The binder covers a broad, mixed face of its target, adenosylhomocysteine nucleosidase from Desulforhabdus amnigena, an enzyme that splits adenine from S-adenosylhomocysteine. Two neighbouring strands supply a greasy floor with exposed backbone, helices flank it with both oily and positively charged side chains, and a loop rich in arginine and phenylalanine borders one end. The binder is a minibinder of 64 residues.

Target sequence: MEGKRVVLVRSPMGKVNNAITAQLLASRFHVDRIVSIGFAGAIDPSLEVGSVVVSERTLQHDFGVTKPYGDVWELPPTLGKPAEAEAGGWASSRGYAYGTILTGDRFVAAKEKRDWLRKKFSASAVDMGAAAIQEVCIQNGIPCLFIRIISDKAGSDARDHFDRSAQSVNYKSVEVLKEFLGHSNLPRRSR

Starting binder: MKTFEEQQKEFYDLILKEAEENGESGYGQSPFPIPEPLVLDEEELEEKLEEYKKLFFLLVFAPS

Co-folded model of the target and the binder:
């Protein structure tokens, strides 16, 4: 939309870096919404490399007290916070998946871990930043949306999938971002 | 001195190598400063997105 300005930043991977980046945008640039686009591994086995996932919810899958094996006293998982309103409608209109994006400080690349995450959280995808940004957005009263392009299937082949897909996924990311920005330029009844 | 992009790629390659070897990587805490956010109009944004489509991870924030 004519006259609108955008604050653009690249955030290094990881929860701490993404939280610092998001808080910088909130406190210094006074942004009134945050959209994060990036790559993710598929947790939902029906998703393929190149699939687009729009966040319904985010969760930190590595925040809590767990043990590698055996019985654990499971703490309540960090509950995701709602994504921006209307995200589900937009995702549906584009044929994009709409689901939970998990976040942790490790790249998930083992079938056992992926399958455990699917069973425990019924998640669509896993990344290294979204839930950290969402926490900042909630604390600052800012709507947020996470769009992820599947770059790998988070299993033993994750590195190979990622290496082969990176260029096409980068192009897809820009395409989807432009599509969303064109959508968001329409007047919205904010309340 | 290495650029942000070079340092990011090096750590990302390390994370991917560890993930391949171990089924998941150690953490990839970046020692890098967060790049200065850019305030862009529509034309500037278009130019920057064309440059950035070669990069891994792009975080975009838009005012409503």
């Amino acid at each position: 939309m004519e006259g609108k300005r955008v604050v653009l930043v690249r955030s290094p991977m990881g929860k701490v870096n993404n939280a610092i980046t998001a808080q910088l945008l909130a406190s210094r640039f006074h942004v009134d919404r945050i959209v994060s686009i990036g790559f993710a591994g598929a947790i939902d086995p029906s998703l393929e490399v190149g699939s687009v996932v729009v966040s319904e919810r985010t969760l930190q899958h590595d925040f809590g007290v767990t043990k590698p094996y055996g019985d654990v006293w499971e703490l309540p998982p960090t509950l995701g916070k709602p994504a921006e309103a209307e995200a589900g409608g937009w995702a549906s209109s584009r044929g994009y998946a709409y689901g939970t994006i998990l976040t942790g400080d490790r790249f998930v690349a083992a079938k056992e871990k992926r399958d455990w995450l699917r069973k425990k959280f019924s998640a669509s995808a896993v990344d290294m930043g979204a839930a950290a940004i969402q926490e900042v957005c909630i604390q600052n009263g800012i709507p947020c949306l996470f769009i992820r392009i599947i770059s790998d299937k988070a299993g033993s082949d994750a590195r190979d999938h990622f290496d082969r897909s990176a260029q096409s996924v980068n192009y897809k990311s820009v395409e989807v971002l432009k599509e969303f920005l064109g959508h968001s330029n329409l007047p919205r009844r904010s309340r | 001195m290495k650029t942000f992009e070079e340092q990011q790629k090096e750590f990302y390659d390390l994370i991917l190598k560890e993930a391949e070897e171990n089924g998941e990587s150690g953490y990839g805490q970046s020692p890098f400063p967060i790049p200065e956010p850019l305030v862009l109009d529509e034309e500037e944004l278009e130019e920057k997105l064309e440059e950035y489509k070669k990069l891994f991870f792009l975080l975009v924030f838009a005012p409503s």

Every structure and every effect on binding described here is a plausible estimate from a prediction model, and none has been measured. In the starting model, the binder's first helix lies by the target's R10, F107, R159 and F162. Its first strand and second helix cover V6, L8 and K178, and its last strand runs along the target's own strands. Each round alters the best design so far, and only a variant predicted to bind better replaces it.

The first round combines L16K + Y52F + P63L. On the binder's first helix, L16 packs against the target's F107, R159 and F162; on the second, Y52 covers L8 and R10; near the end of the chain, P63 touches R5 and V6. Together the mutations are probably a neutral change, and the starting design stays. K16 sits near the like-charged R159 but forms a salt bridge with D163, which may balance the cost. F52 keeps both of Y52's contacts, and L63 keeps V6 while its backbone bonds with D32 and R33.

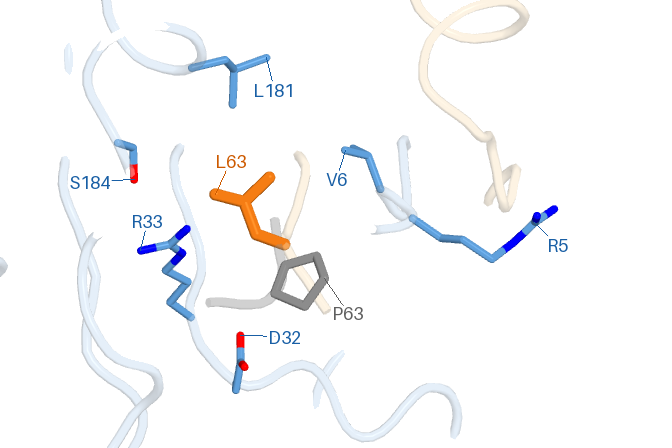
P63L, with the old side chain in gray, the new one in orange and target residues including R5, V6, D32 and R33 in blue. Here and below, any dashes link polar atoms that lie close in one sampled model; the text goes by what most predictions agree on, which may be fewer bonds.

The next round tests E36M. E36 lies in the loop before the binder's first strand and forms a salt bridge with the target's R28. The predicted outcome of E36M is a loss of binding to the target, so the mutation is dropped. The model gives no reliable placement for M36, so there are no new contacts to read. Methionine carries no charge, and the likely cost is the lost partner for R28.

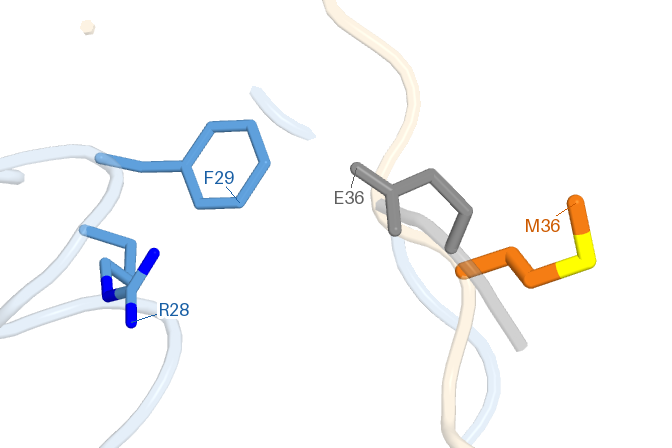
E36M beside the target's R28 and F29.

F4W + Y52F + L59F follows. F4, at the start of the first helix, packs on R10 and P12; Y52 again covers L8 and R10; L59, in the last strand, packs on S11, S36 and I133. Set against the best design so far, the variant's predicted binding is indistinguishable, and the best design is unchanged. W4 keeps F4's contacts and adds S11, while F52 matches Y52. F59 shifts to R10 and pairs its backbone with I37. The larger aromatics seem to exchange contacts more than add them.

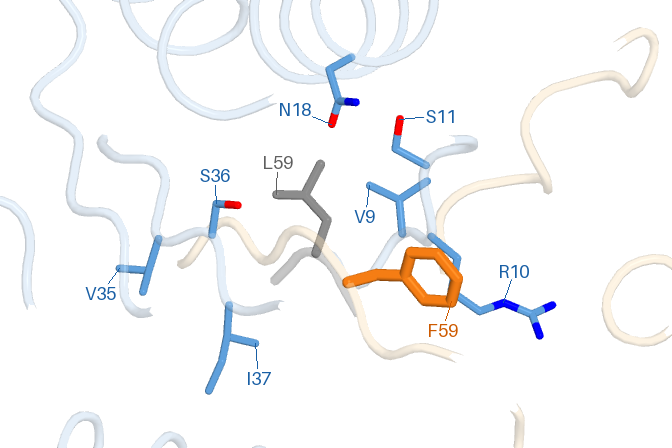
L59F among target residues including R10, S11, S36 and I37.

Another round joins Y12F + E24D + F57N. Y12 packs on M13 and F162 from the first helix, E24 lies against R106 from the following loop, and F57 covers F39 from the loop before the last strand. This is probably a neutral change by prediction, and nothing is carried forward. F12 keeps both contacts and adds F107, and D24 forms a salt bridge with R106, but N57 has only slight contact with R10, F39 and N170. Losing the aromatic ring at 57 may offset gains elsewhere, though the three effects cannot be separated.

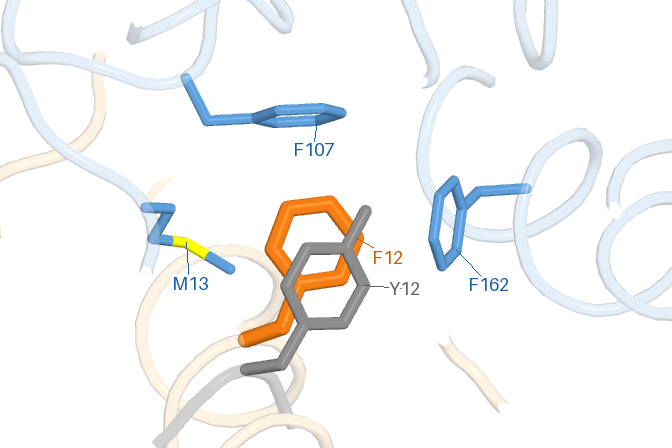
Y12F facing the target's M13, F107 and F162.

D13S changes a first-helix residue that has no steady contact with the target in this model. The predicted outcome is no real change in binding, and D13 stays. S13 makes no steady contact either, which fits the result; the only contact lost is a distant one, between the binder's L58 and the target's I37.

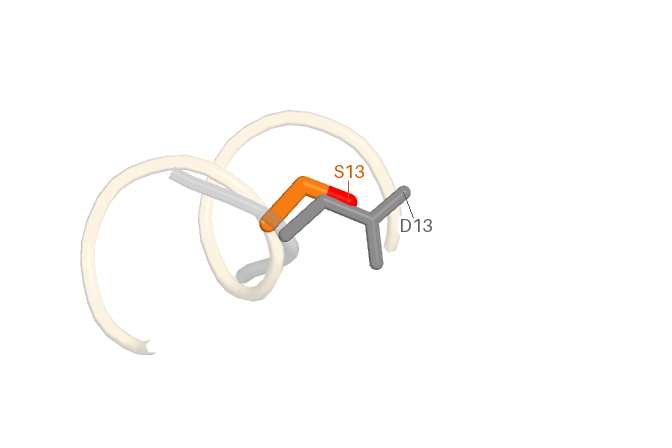
D13S on the binder's first helix, with no target residue close enough to be drawn.

P37L comes next. P37 sits just before the first strand and fills a greasy pocket formed by the target's V9, L24, L25 and F29. Compared with the best design so far, the variant's predicted binding is inferior, and P37 is kept. L37 cannot be placed reliably. Leucine is also oily, so loss of greasiness is not the explanation; proline's rigid shape may suit this turn into the strand better.

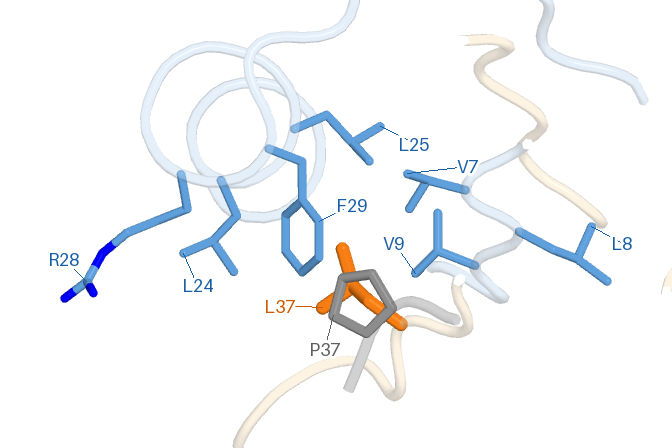
P37L in the pocket lined by the target's V9, L24, L25 and F29.

Q29V alters the long loop between the first helix and the first strand, where Q29 has no steady contact. It is probably a neutral change, according to the model, and the best design so far stands. V29 only grazes N17, so little is won or lost at this spot.

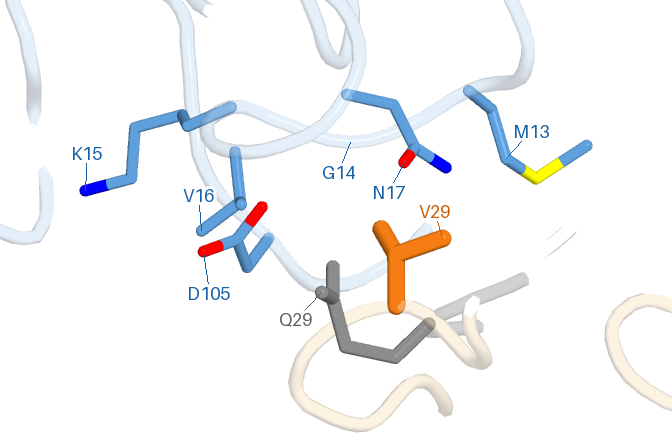
Q29V near target residues including G14, V16 and N17.

S64H changes the binder's last residue. S64 hydrogen-bonds to D32 through both its backbone and its side chain, and also rests on R33. The predicted outcome is no real change in binding to the target, so S64 remains. H64 turns to R5 and V7, packing on both and pairing its backbone with R5. One set of contacts appears to replace another.

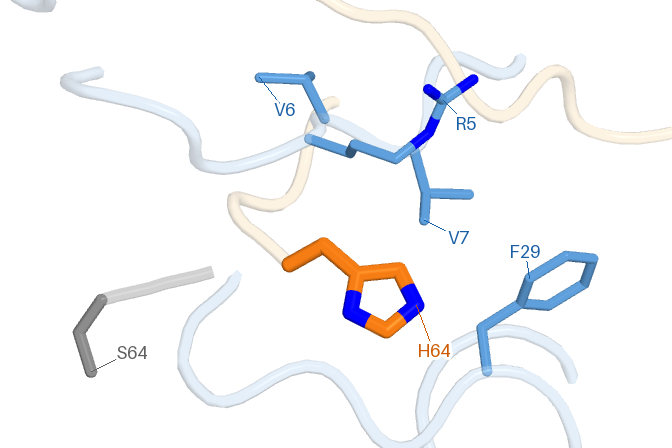
S64H near the target's R5, V6, V7 and F29, with the old binder laid onto the new pose.

E5Q + E20Y + L40F touches three places at once. On the first helix, E5 forms a salt bridge with R10 and E20 forms one with R159; in the first strand, L40 packs on L8 and pairs its backbone with V6. Set against the best design so far, the variant is predicted to be an inferior binder and is not kept. None of the new side chains has a reliable placement. Removing two negative charges that face arginines is a likely cost, but L40F may contribute, and no round isolates any of the three.

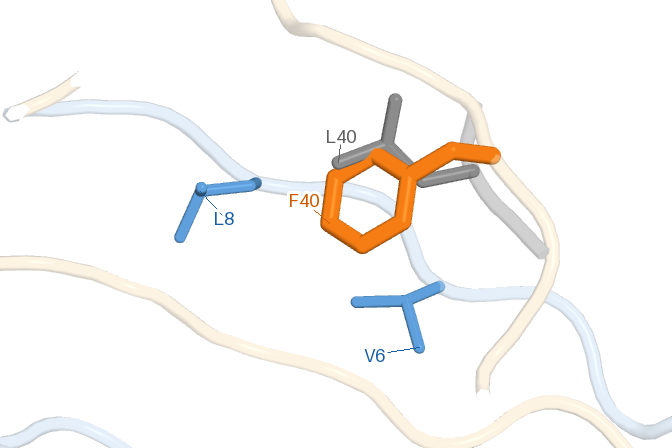
L40F beside the target's V6 and L8.

L58N + L59N puts two polar residues into the last strand, where L58 packs on I37 and L59 on S11, S36 and I133. The pair is probably a neutral change in predicted binding, and both leucines stay. N58 makes only faint contact with R10, I37 and G38. N59 packs on S11 and its side chain hydrogen-bonds to the S11 backbone, which may make up for the greasy contact given away.

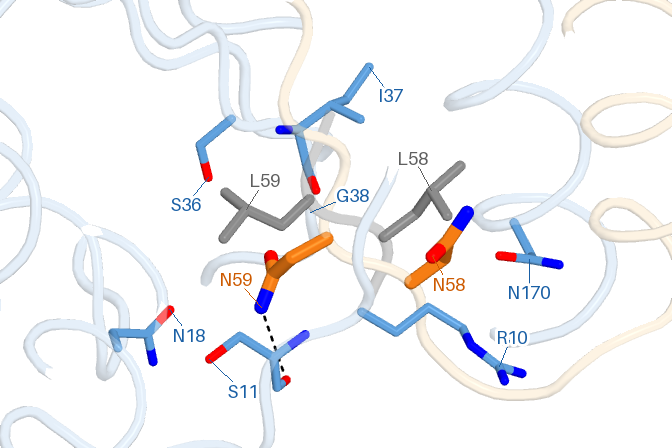
L58N and L59N along target residues including S11, S36, I37 and G38.

S25D adds a negative charge to the loop after the first helix, where S25 pairs its backbone with F107. The predicted outcome is no real change in binding to the target, and S25 stays. D25 gains a salt bridge with R106, packs on K113 and bonds through its side chain to the A109 backbone. However, the backbone pairing with F107 disappears, as does one between the binder's G23 and A110. The new charge contacts may only repay those losses.

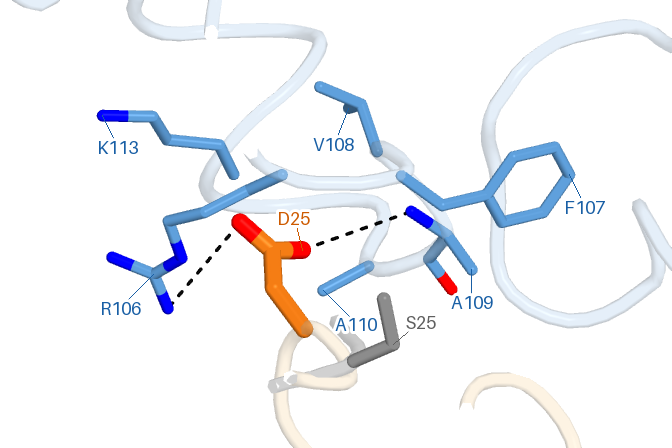
S25D near target residues including R106, F107, A109 and K113.

Y12F returns, this time by itself. Y12 still packs on M13 and F162. Compared with the best design so far, the variant's predicted binding is superior, so F12 is carried forward. F12 keeps both contacts and adds F107. A plain aromatic ring, without tyrosine's polar hydroxyl, probably suits this greasy patch. The same contacts appear when Y12F is joined to E24D and F57N, so one or both of those partners may have masked the benefit.

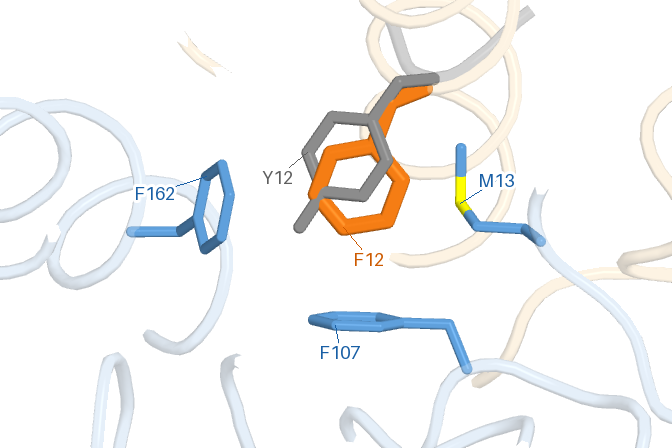
Y12F against the target's M13, F107 and F162.

Built on F12, the next round is Q8E + L58N. Q8, on the first helix, packs on P12 and hydrogen-bonds through its side chain to the M13 backbone; L58 now packs on G38. Together these are probably a better binder, by prediction, and both are carried forward. E8 keeps Q8's contacts, while N58 pairs its backbone with S11. Asparagine may be more at ease than leucine beside this polar strand edge, but the gain cannot be divided between the two mutations.

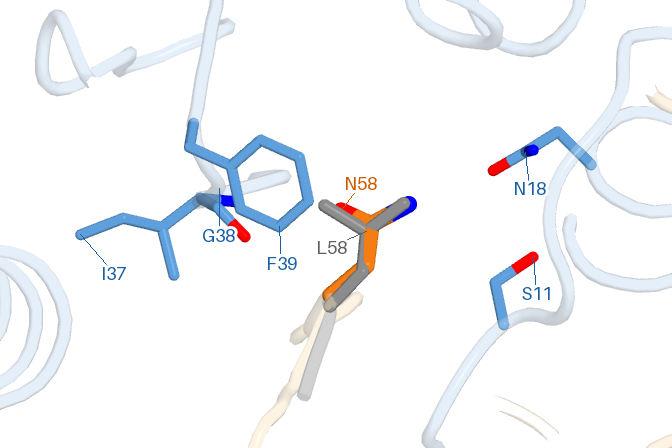
L58N beside target residues including S11, N18, I37 and G38.

L55F tests the loop after the second helix, where the backbone of L55 hydrogen-bonds to N170. The predicted outcome is no real change in binding to the target, and L55 stays for now. F55 only skims R10 and N170, so its larger ring finds little to cover. Elsewhere, N58 gains a hydrogen bond to N18.

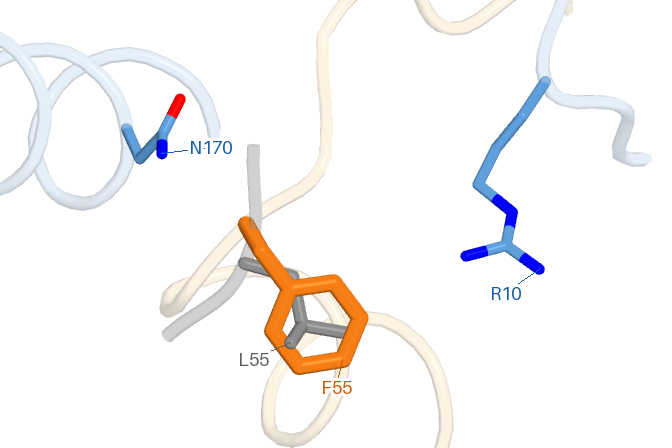
L55F near the target's R10 and N170.

F4T + G28A + L55F brings that mutation back with two others. F4 packs on R10 and P12, G28 pairs its backbone with D105, and L55 bonds to N170 as before. Set against the best design so far, the variant is predicted to be far superior, and all three mutations are carried forward. T4 only skims R10, A28 keeps the bond to D105, and F55 now packs on F162. E8 forms a salt bridge with R10, and D13 one with R159. The smaller T4 may leave R10 freer to meet E8, but the contacts do not fully explain so large a gain. L55F is neutral alone, so the gain rests on F4T, G28A or the combination.

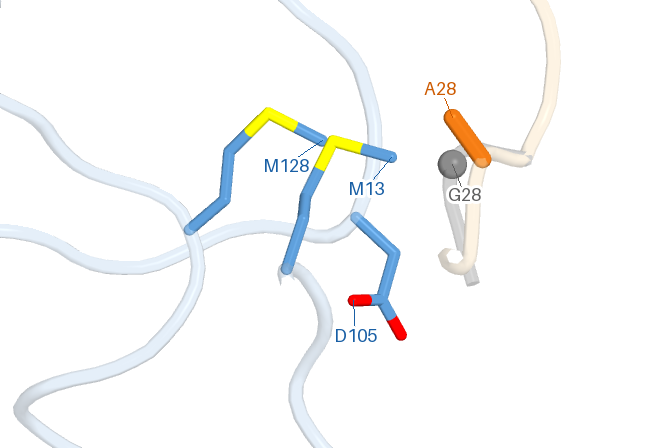
G28A near the target's M13, D105 and M128.

The overall best is this last variant, predicted to bind far better than the start. It carries F4T, Q8E, Y12F, G28A, L55F and L58N.

Final binder: MKTTEEQEKEFFDLILKEAEENGESGYAQSPFPIPEPLVLDEEELEEKLEEYKKFFFNLVFAPS

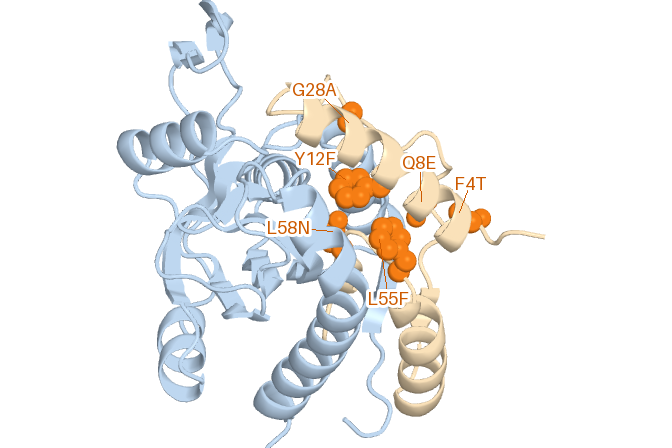
The whole final complex, with the target in pale blue, the binder in pale orange and the side chains that differ from the start as orange spheres.

The predictions favor a binder that meets this target's arginines with negative charge. In the final model E5 and E8 pair with R10, D13 and E20 with R159, and E36 with R28. Only E36 has support from a single mutation; D13 was replaceable in the starting design, before its salt bridge appeared. Position 12 wants a plain aromatic ring against M13, F107 and F162, and position 37 wants proline in the pocket of V9, L24, L25 and F29. The binder's two strands should keep their backbone pairing with the target's, with L40 over L8 and F61 among greasy residues such as V6, L8 and I37. Asparagine fits at 58, though its share of the gain is unproven. Phenylalanine at 55 seems to depend on its surroundings, and a small residue at 4 and alanine at 28 are supported only as part of a combination. Positions 29 and 64 tolerate the changes tried, and 25 gains nothing from added charge. The predictions advise against removing the charge at 36, replacing P37 with leucine, or changing E5, E20 and L40 together.